# A helical minibinder against a Haloprofundus LEA-2 domain

The binder covered a patch of beta strands and an adjoining loop on the target, a late embryogenesis abundant protein LEA-2 subgroup domain-containing protein from Haloprofundus. This surface mixed tyrosines and glycines with polar and charged side chains, and the 76-residue binder met it with its second and third helices.

Target sequence: MVLALTAVLFGATFQTQLAVARSDTIEASVTGIGVDDDGELLEVTVRAENPTSKSLTLSSAQVVGRSDGEELTQYGTQSLSDTVLAPREATTFTVAVELVDGKAEAARTAIEEDRIRVGGELVGYIENVRVTLGVTNDG

Starting binder: SVLELLEEAERIYLEVKSEYPNIAEKLDRMYEDFLSSASFFYRQNVGSGDPEEMERKMAHVVRNFVRLLEEAVANQ

Predicted starting complex, target first:
């Protein structure tokens, strides 16, 4: 019956749209900040909780590290394509952000003195619908 | 210019996609992610009023995207 099939398809679409509308309940917080051994990357550890009924597949991030208004990181896209936030789970992952040449010691000092500020966005998908999440250590 | 940088990025993406149609869906997603990054960084800097600094920062975003494309095809 075409009507029954249409009703099923609308129901599935509705659950996806509800999950997208509730994606603002997905919280991402910074749980650690470090510099890699070579002084090339700012490593930002993020914990994200997905309270929705649908998986969110992370795709990328754009994250900037600063200290006292000075940008310590280069602009770029960080890949997260192998990270899935399953329904009702918390997931921890690392965003690796390229440091500006010569800024590794400034970053290490800022981390030790708790003056480093990280902010940006995570980009992901619930099925084929694109969502963005804010991430910051300033809050 | 920033427009020329974005046009170059699109050109490279389309060329890579034509050469590697087996990963076209992945490449499409990478291009959309690049556009998100470009939009985010543009918004971060639109108030500064320094067009040369904006262009330099955007050039780095494009170079980063090209590196990601190269990595994706190297795994084929």
């Amino acid at each position: 019956m075409v009507l029954a099939l249409t009703a099923v398809l609308f129901g599935a679409t509705f659950q996806t749209q509800l999950a997208v509308a509730r994606s603002d309940t997905i919280e991402a917080s910074v749980t650690g900040i470090g510099v890699d051994d070579d002084g090339e990357l700012l490593e930002v550890t993020v914990r994200a909780e997905n309270p929705t009924s649908k998986s969110l597949t992370l795709s990328s991030a754009q994250v900037v590290g600063r200290s006292d208004g000075e940008e310590l990181t280069q602009y770029g896209t960080q890949s997260l394509s192998d990270t899935v936030l399953a329904p009702r789970e918390a997931t921890t992952f690392t965003v690796a952000v390229e440091l500006v040449d010569g800024k590794a010691e400034a970053a290490r000092t800022a981390i030790e003195e708790d003056r480093i500020r990280v902010g940006g966005e995570l980009v992901g998908y619930i099925e084929n619908v694109r969502v963005t999440l804010g991430v910051t250590n300033d809050g | 210019s920033v427009l020329e940088l974005l046009e170059e990025a699109e050109r490279i993406y389309l060329e890579v996609k034509s050469e590697y149609p087996n990963i076209a869906e992945k490449l499409d997603r990478m291009y959309e992610d690049f556009l998100s990054s470009a939009s985010f960084f543009y918004r971060q800097n639109v108030g500064s009023g320094d067009p040369e600094e904006m262009e330099r920062k955007m050039a780095h975003v494009v170079r980063n995207f090209v590196r990601l494309l190269e990595e994706a095809v190297a795994n084929q």

None of these binders was made or assayed, so every structure and outcome is computed. Each variant was built on the incumbent, the best design up to that point, and compared with it. Replaced residues are always the binder's.

## 1. Arg43 to Tyr

With Arg43 changed to Tyr, predicted binding stayed level. On helix 2, the arginine had formed a salt bridge with target Glu121, while the tyrosine found no lasting partner. That bridge therefore seemed dispensable. The incumbent stayed.

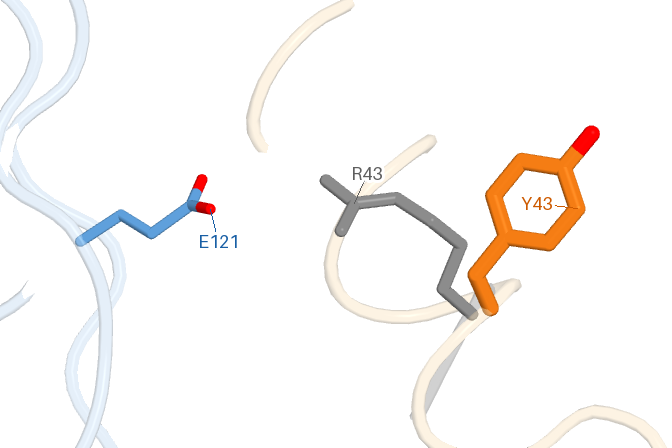
Arg43 to Tyr beside target Glu121, with the old side chain gray, the new one orange and target residues blue. These views use one predicted model apiece and draw its polar contacts as dashes; only those that persist from model to model count as bonds in the text.

## 2. Glu32 to Asp, Asn64 to Tyr

Applied to the incumbent, Glu32 to Asp and Asn64 to Tyr disfavored binding in the model and were dropped. Glu32 on helix 2 had hydrogen-bonded to target Tyr125. Asn64 on helix 3 had rested against target Gly76 and bonded to the backbone of Thr77. The variant could not be placed reliably; a shorter acid might fall short, or a ring might crowd the loop.

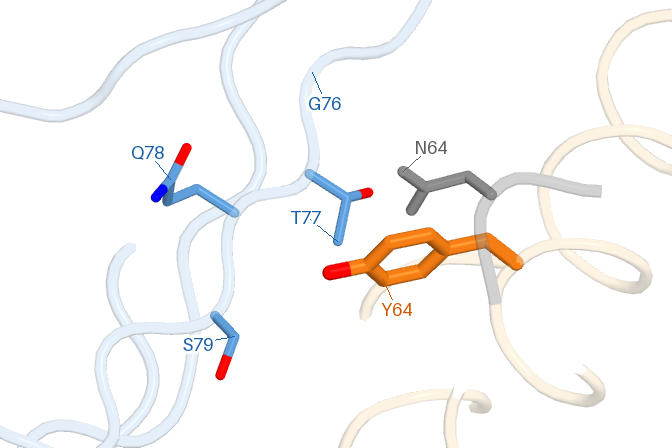
Asn64 to Tyr with target Gly76, Thr77, Gln78 and Ser79.

## 3. Glu32 to Lys, Lys57 to Glu

With Glu32 to Lys and Lys57 to Glu installed, the design was predicted to be a far inferior binder. Lys57 on helix 3 had formed a salt bridge with target Glu71 and both touched and hydrogen-bonded to Tyr75. No dependable pose emerged. Repulsion between the new glutamate and target Glu71 was plausible, though the charge reversal at 32 could also have contributed.

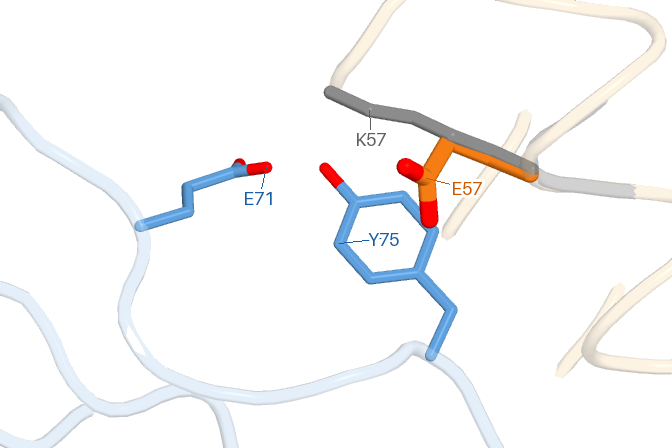
Lys57 to Glu, laid onto the earlier design's pose, with target Glu71 and Tyr75.

## 4. Arg29 to Gln, Phe34 to Leu

No real effect on affinity was expected from Arg29 to Gln with Phe34 to Leu, both on helix 2. Glutamine kept the arginine's contact with target Tyr125 and added a hydrogen bond to Ser59, while either residue at 34 only grazed target Thr77. Position 29 apparently did not require a positive charge. Neither replacement was kept.

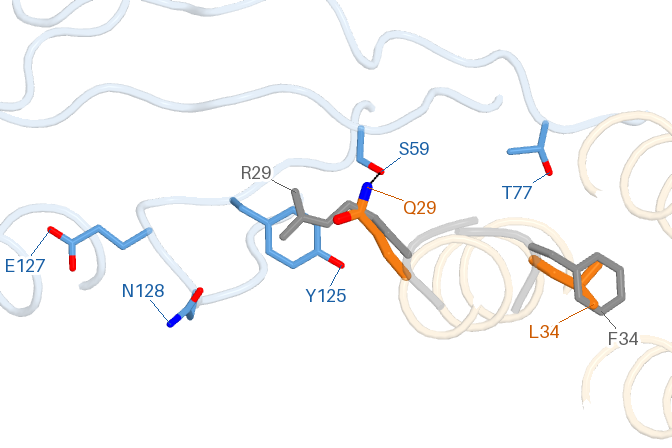
Arg29 to Gln and Phe34 to Leu with target Ser59, Thr77 and Tyr125.

## 5. Phe40 to His

When Phe40 became His, computed binding deteriorated sharply. The phenylalanine, on helix 2, had lain across target Gln62, Gly120 and Glu121, and the histidine variant had no trustworthy placement. Glycine leaves room on a strand for a large nonpolar group, and a smaller, polar ring probably covered that space poorly. This single replacement marked position 40 as sensitive.

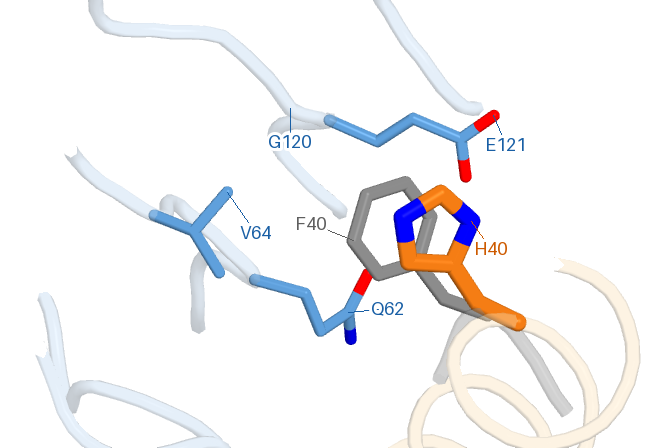
Phe40 to His with target Gln62, Val64, Gly120 and Glu121.

## 6. Phe40 to Val, Asn45 to Glu

Phe40 to Val with Asn45 to Glu severely compromised predicted affinity. Asn45 on helix 2 had touched and hydrogen-bonded to target Tyr75. The binding mode became uncertain, leaving either replacement suspect: valine may have been too short to reach the strands, and glutamate brought negative charge toward the loop carrying target Glu71.

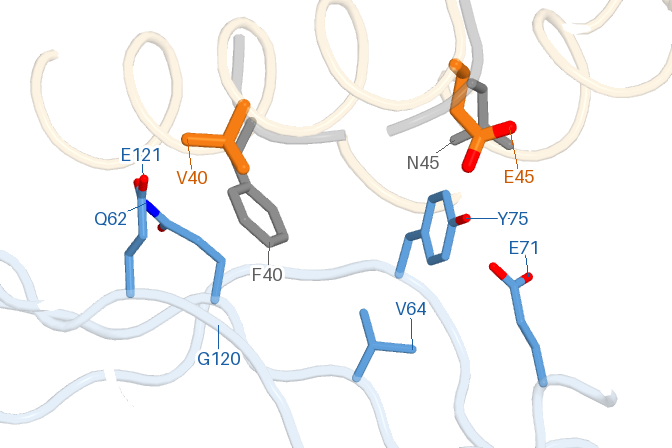
Phe40 to Val and Asn45 to Glu, laid onto the earlier design's pose, with target Gln62, Glu71, Tyr75 and Gly120.

## 7. Arg29 to Lys, Asn64 to Tyr

Given Arg29 to Lys and Asn64 to Tyr, modelled binding dropped steeply. Their former contacts, with target Tyr125 and with Gly76 and Thr77 respectively, could not be followed because the pose was unreliable. Tyr64 had now appeared in two losing variants, and position 29 had accepted glutamine. That pointed to bulk at 64 without isolating it.

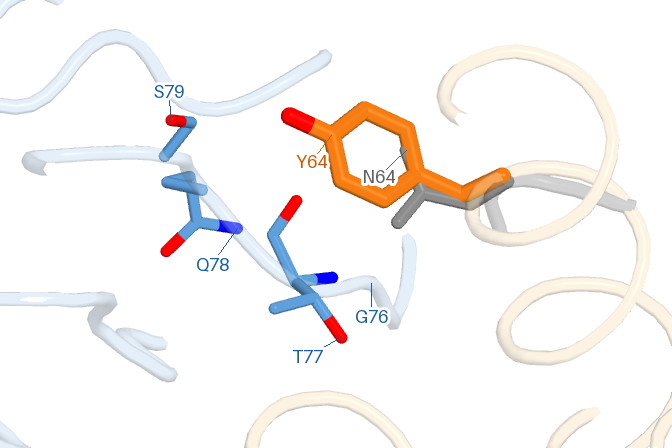
Asn64 to Tyr, laid onto the earlier design's pose, with target Gly76, Thr77, Gln78 and Ser79.

## 8. Ser36 to Asp

Ser36 to Asp was binding-neutral in the prediction. On helix 2, a hydrogen bond to target Arg130 became a salt bridge with the same residue. The cost of stripping water from the charges may have offset their attraction. The incumbent kept its serine.

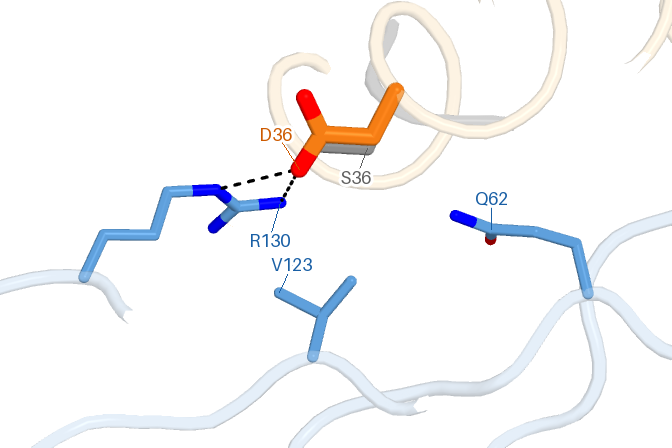
Ser36 to Asp with target Gln62, Val123 and Arg130.

## 9. Arg29 to Glu, Asp33 to Gln

Arg29 to Glu with Asp33 to Gln gave a much poorer predicted binder. Arg29 had leaned on target Tyr125, and Asp33, a turn further along helix 2, had hydrogen-bonded to target Ser59 and touched Ser60. The variant lacked a convincing pose. A longer, neutral amide may have fitted the serines badly, but the charge reversal at 29 remained another explanation.

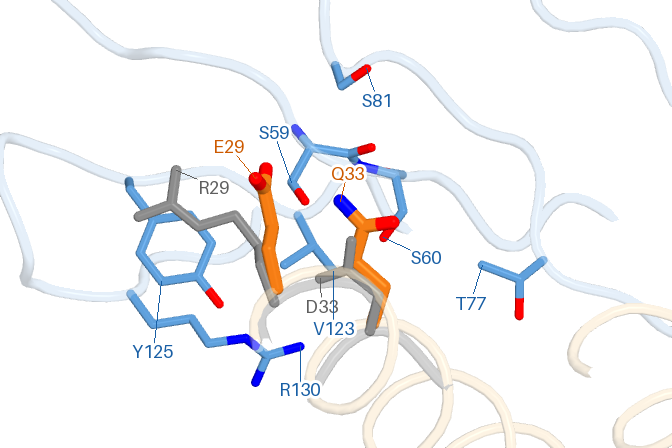
Asp33 to Gln and Arg29 to Glu, laid onto the earlier design's pose, with target Ser59, Ser60, Tyr125 and Arg130.

## 10. Gln44 to Glu, Lys57 to Glu

The expected effect of Gln44 to Glu with Lys57 to Glu was strongly detrimental. Gln44 on helix 2 had only brushed target Arg66 and Tyr75, whereas Lys57 had engaged both Glu71 and Tyr75. No reliable complex was obtained. As in variant 3, an acid facing target Glu71 was the likely difficulty, though again it was not tested alone.

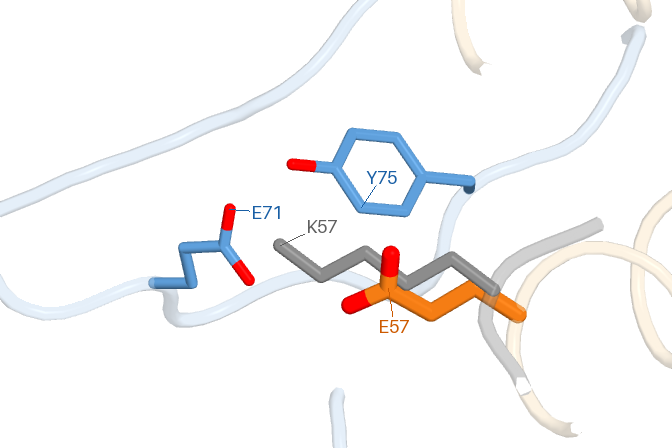
Lys57 to Glu with target Glu71 and Tyr75.

## 11. Glu10 to Lys

With Glu10 changed to Lys, predicted binding improved, and this variant became the incumbent. Neither side chain, on helix 1, made a steady contact with the target, so contacts did not explain the gain. A less negative binder might suit this acidic target, or the binder's own fold might have benefited.

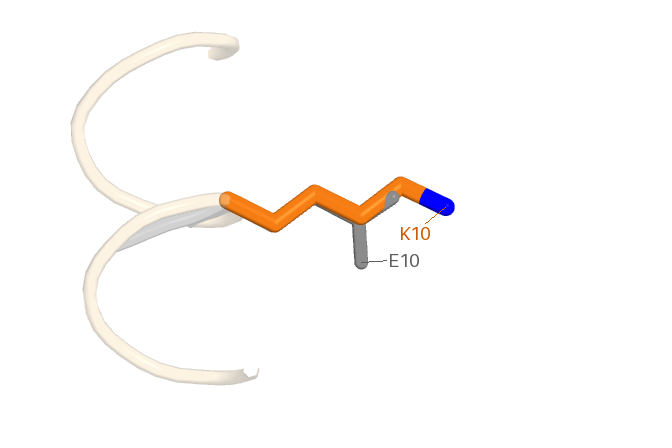
Glu10 to Lys, with the old binder laid onto the new pose and no target residue close enough to draw.

## 12. Phe40 to Met, Tyr42 to Leu

Phe40 to Met with Tyr42 to Leu greatly boosted computed affinity, and both were carried forward. Methionine kept contact with target Gln62 and traded Gly120 and Glu121 for Tyr75. Position 42, also on helix 2, had no lasting target contact before or after.

Elsewhere, binder Arg29 gained a hydrogen bond to target Asn128, and binder Glu32 settled against target Arg130. The backbone of binder Asp33 bonded to target Thr77 as that residue left Ser59 and Ser60, and binder Ser37 lost its bond to target Gln62. Long, nonpolar methionine seemed acceptable where histidine had not been, but neither replacement could claim the gain alone.

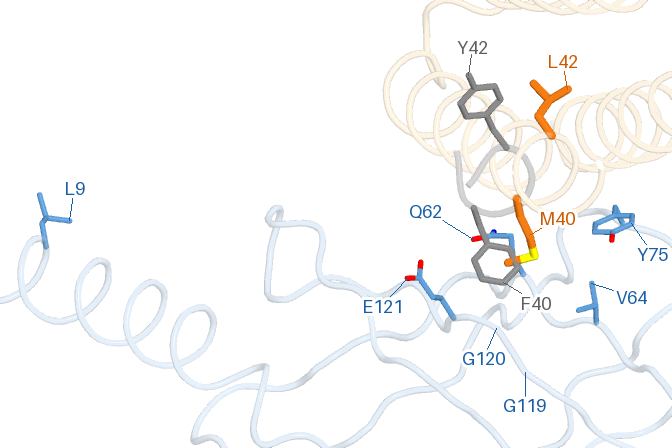
Phe40 to Met and Tyr42 to Leu with target Gln62, Val64, Tyr75, Gly120 and Glu121.

## 13. Glu32 to Leu, Met40 to Phe

Modelled binding rose with Glu32 to Leu and Met40 to Phe, making this the incumbent. Position 32 gave up its salt bridge with target Arg130 for a hydrogen bond through its own backbone. The restored phenylalanine covered target Val64, Gly120 and Glu121 as well as Gln62 and Tyr75.

Binder Asp33 left target Thr77 and returned to Ser59 and Ser60, while binder Ser37 regained target Gln62 and lost a bond to the Gly76 backbone. The ring's broader coverage may have helped, although the two replacements were not separated. Keeping the earlier gain evidently did not require methionine.

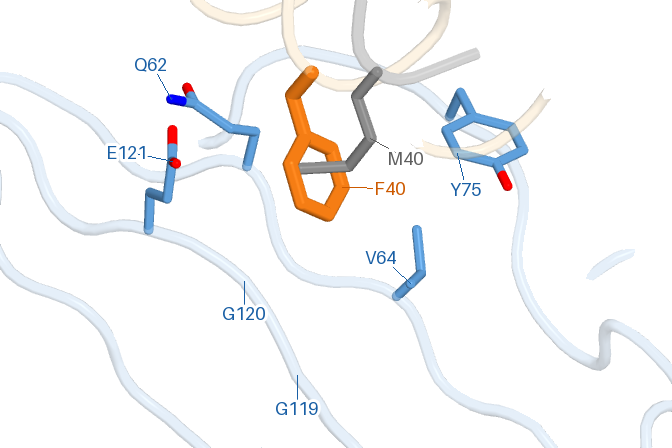
Met40 to Phe with target Gln62, Val64, Tyr75, Gly120 and Glu121.

## 14. Leu32 to Ile, Asn45 to Val

Applied to the incumbent, Leu32 to Ile and Asn45 to Val heavily disfavored predicted binding. Isoleucine lost the backbone bond and only skimmed target Tyr125 and Arg130. Valine touched target Tyr75 but could not hydrogen-bond to it as asparagine had.

Binder Ser37 lost its bond to target Gln62, and binder Phe40 lost Tyr75. New contacts, from binder Asp33 to target Tyr125 and from binder Phe41 to target Gln62 and Val64, did not compensate. Both new residues were beta-branched and may also have strained helix 2.

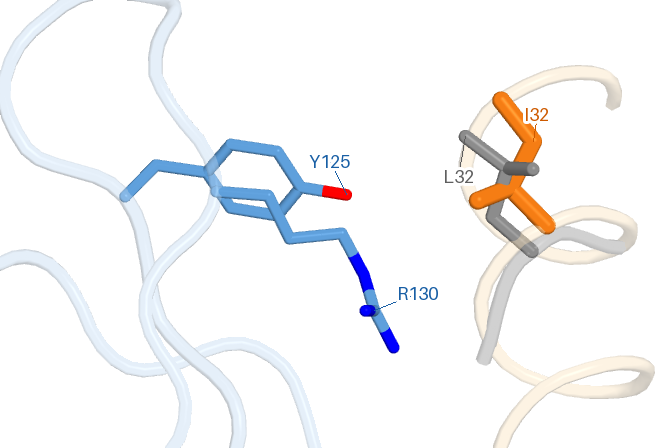
Leu32 to Ile with target Tyr125 and Arg130.

## 15. Asp33 to Glu, Lys57 to Asn

With Asp33 to Glu and Lys57 to Asn installed, the predicted binder was far weaker. Asp33 had bonded to target Ser59 and Ser60 and formed a salt bridge with Arg130, while Lys57 had paired with target Glu71 and lain against Tyr75. The pose was unresolved. Glutamate may have overreached, and asparagine lacked the lysine's charge and length.

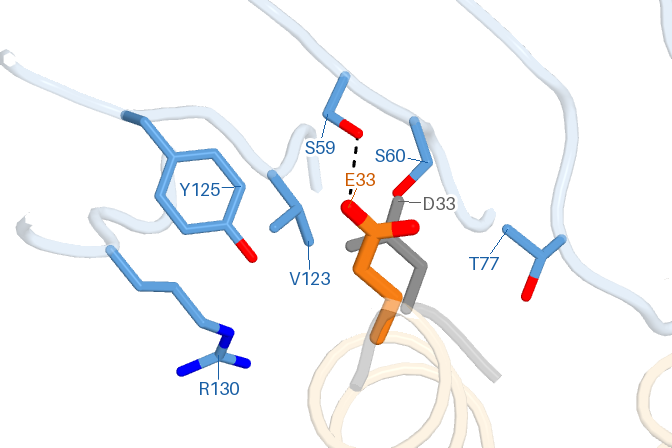
Asp33 to Glu with target Ser59, Ser60 and Arg130.

## 16. Asp33 to Ala, Lys57 to Arg

The computed effect of Asp33 to Ala with Lys57 to Arg was highly detrimental, and no credible pose remained. Alanine could not supply the aspartate's side-chain bonds to target Ser59, Ser60 and Arg130. Arginine preserved the positive charge facing target Glu71, which made position 33 the likelier cause, though the bulkier arginine was not cleared.

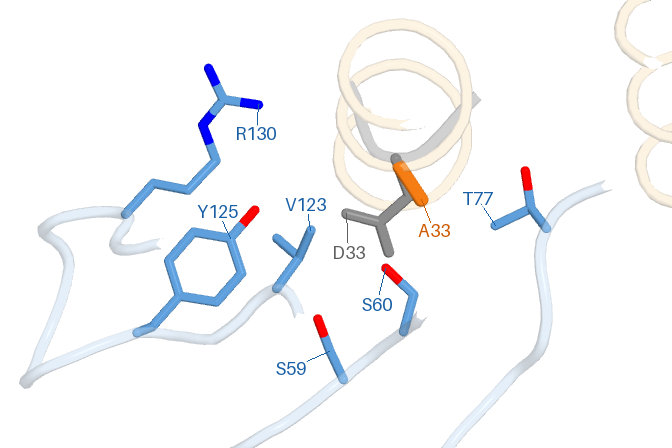
Asp33 to Ala with target Ser59, Ser60 and Arg130.

## 17. Val61 to Tyr, Leu68 to Asn

With Val61 to Tyr and Leu68 to Asn, predicted binding deteriorated greatly. On helix 3, Val61 had nestled against target Tyr75 and Leu68 against Thr77. The variant could not be positioned with confidence. Tyrosine may have overfilled the first site, or asparagine may have removed useful nonpolar contact at the second.

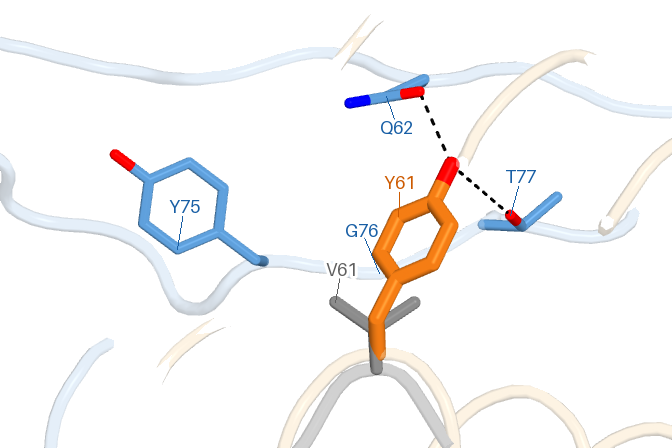
Val61 to Tyr with target Gln62, Tyr75, Gly76 and Thr77.

## 18. Pro51 to Val

Pro51 to Val left expected affinity about where it was. Neither residue at this helix 3 position held any steady contact with the target, consistent with the small effect. The incumbent was retained.

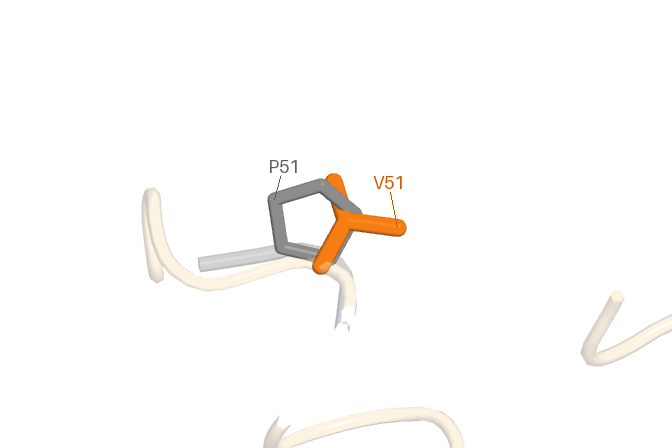
Pro51 to Val, with no target residue close enough to draw.

## The final design

Variant 13 was the best overall, with a confidently modelled interface and far better predicted binding than the start. It carried Glu10 to Lys, Glu32 to Leu and Tyr42 to Leu, with Phe40 back in place.

Final binder: SVLELLEEAKRIYLEVKSEYPNIAEKLDRMYLDFLSSASFFLRQNVGSGDPEEMERKMAHVVRNFVRLLEEAVANQ

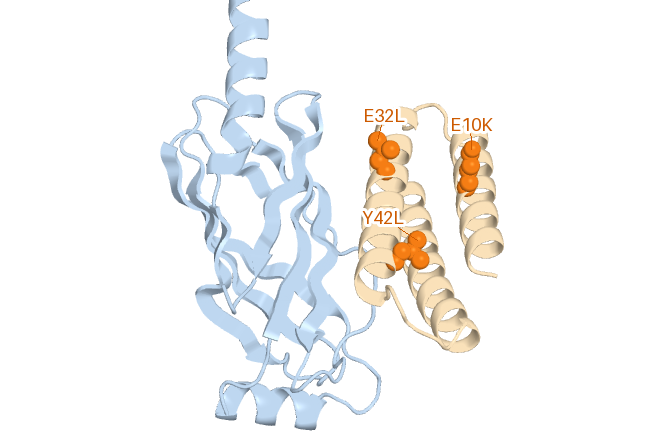
The final complex, with the target pale blue, the binder pale orange and side chains that differ from the start as orange spheres.

## What this target wants

The predictions favored a large nonpolar side chain at binder position 40, over target Gln62 and Gly120. Phe and Met both featured in improved designs, and the loss with His was the clearest evidence for any interface position. Target Tyr75 was the other center of contact, surrounded by binder Phe40, Phe41, Gln44, Asn45, Lys57 and Val61.

On evidence from paired replacements, the predictions also favored a short acid at 33 for target Ser59, Ser60 and Arg130, lysine at 57 for target Glu71, and hydrogen-bonding asparagine at 45. Along target Gly76 and Thr77, they favored keeping compact Asn64 and nonpolar Leu68. The same paired evidence argued against acids at 57, large rings at 61 or 64, and beta-branching at 32, 40 or 45.

Salt bridges were not always valuable: removing one at 43 or creating one at 36 changed predicted binding little. Lys10 and Leu42, which arrived with predicted gains, made no steady target contact, so positions outside the interface also deserve attention.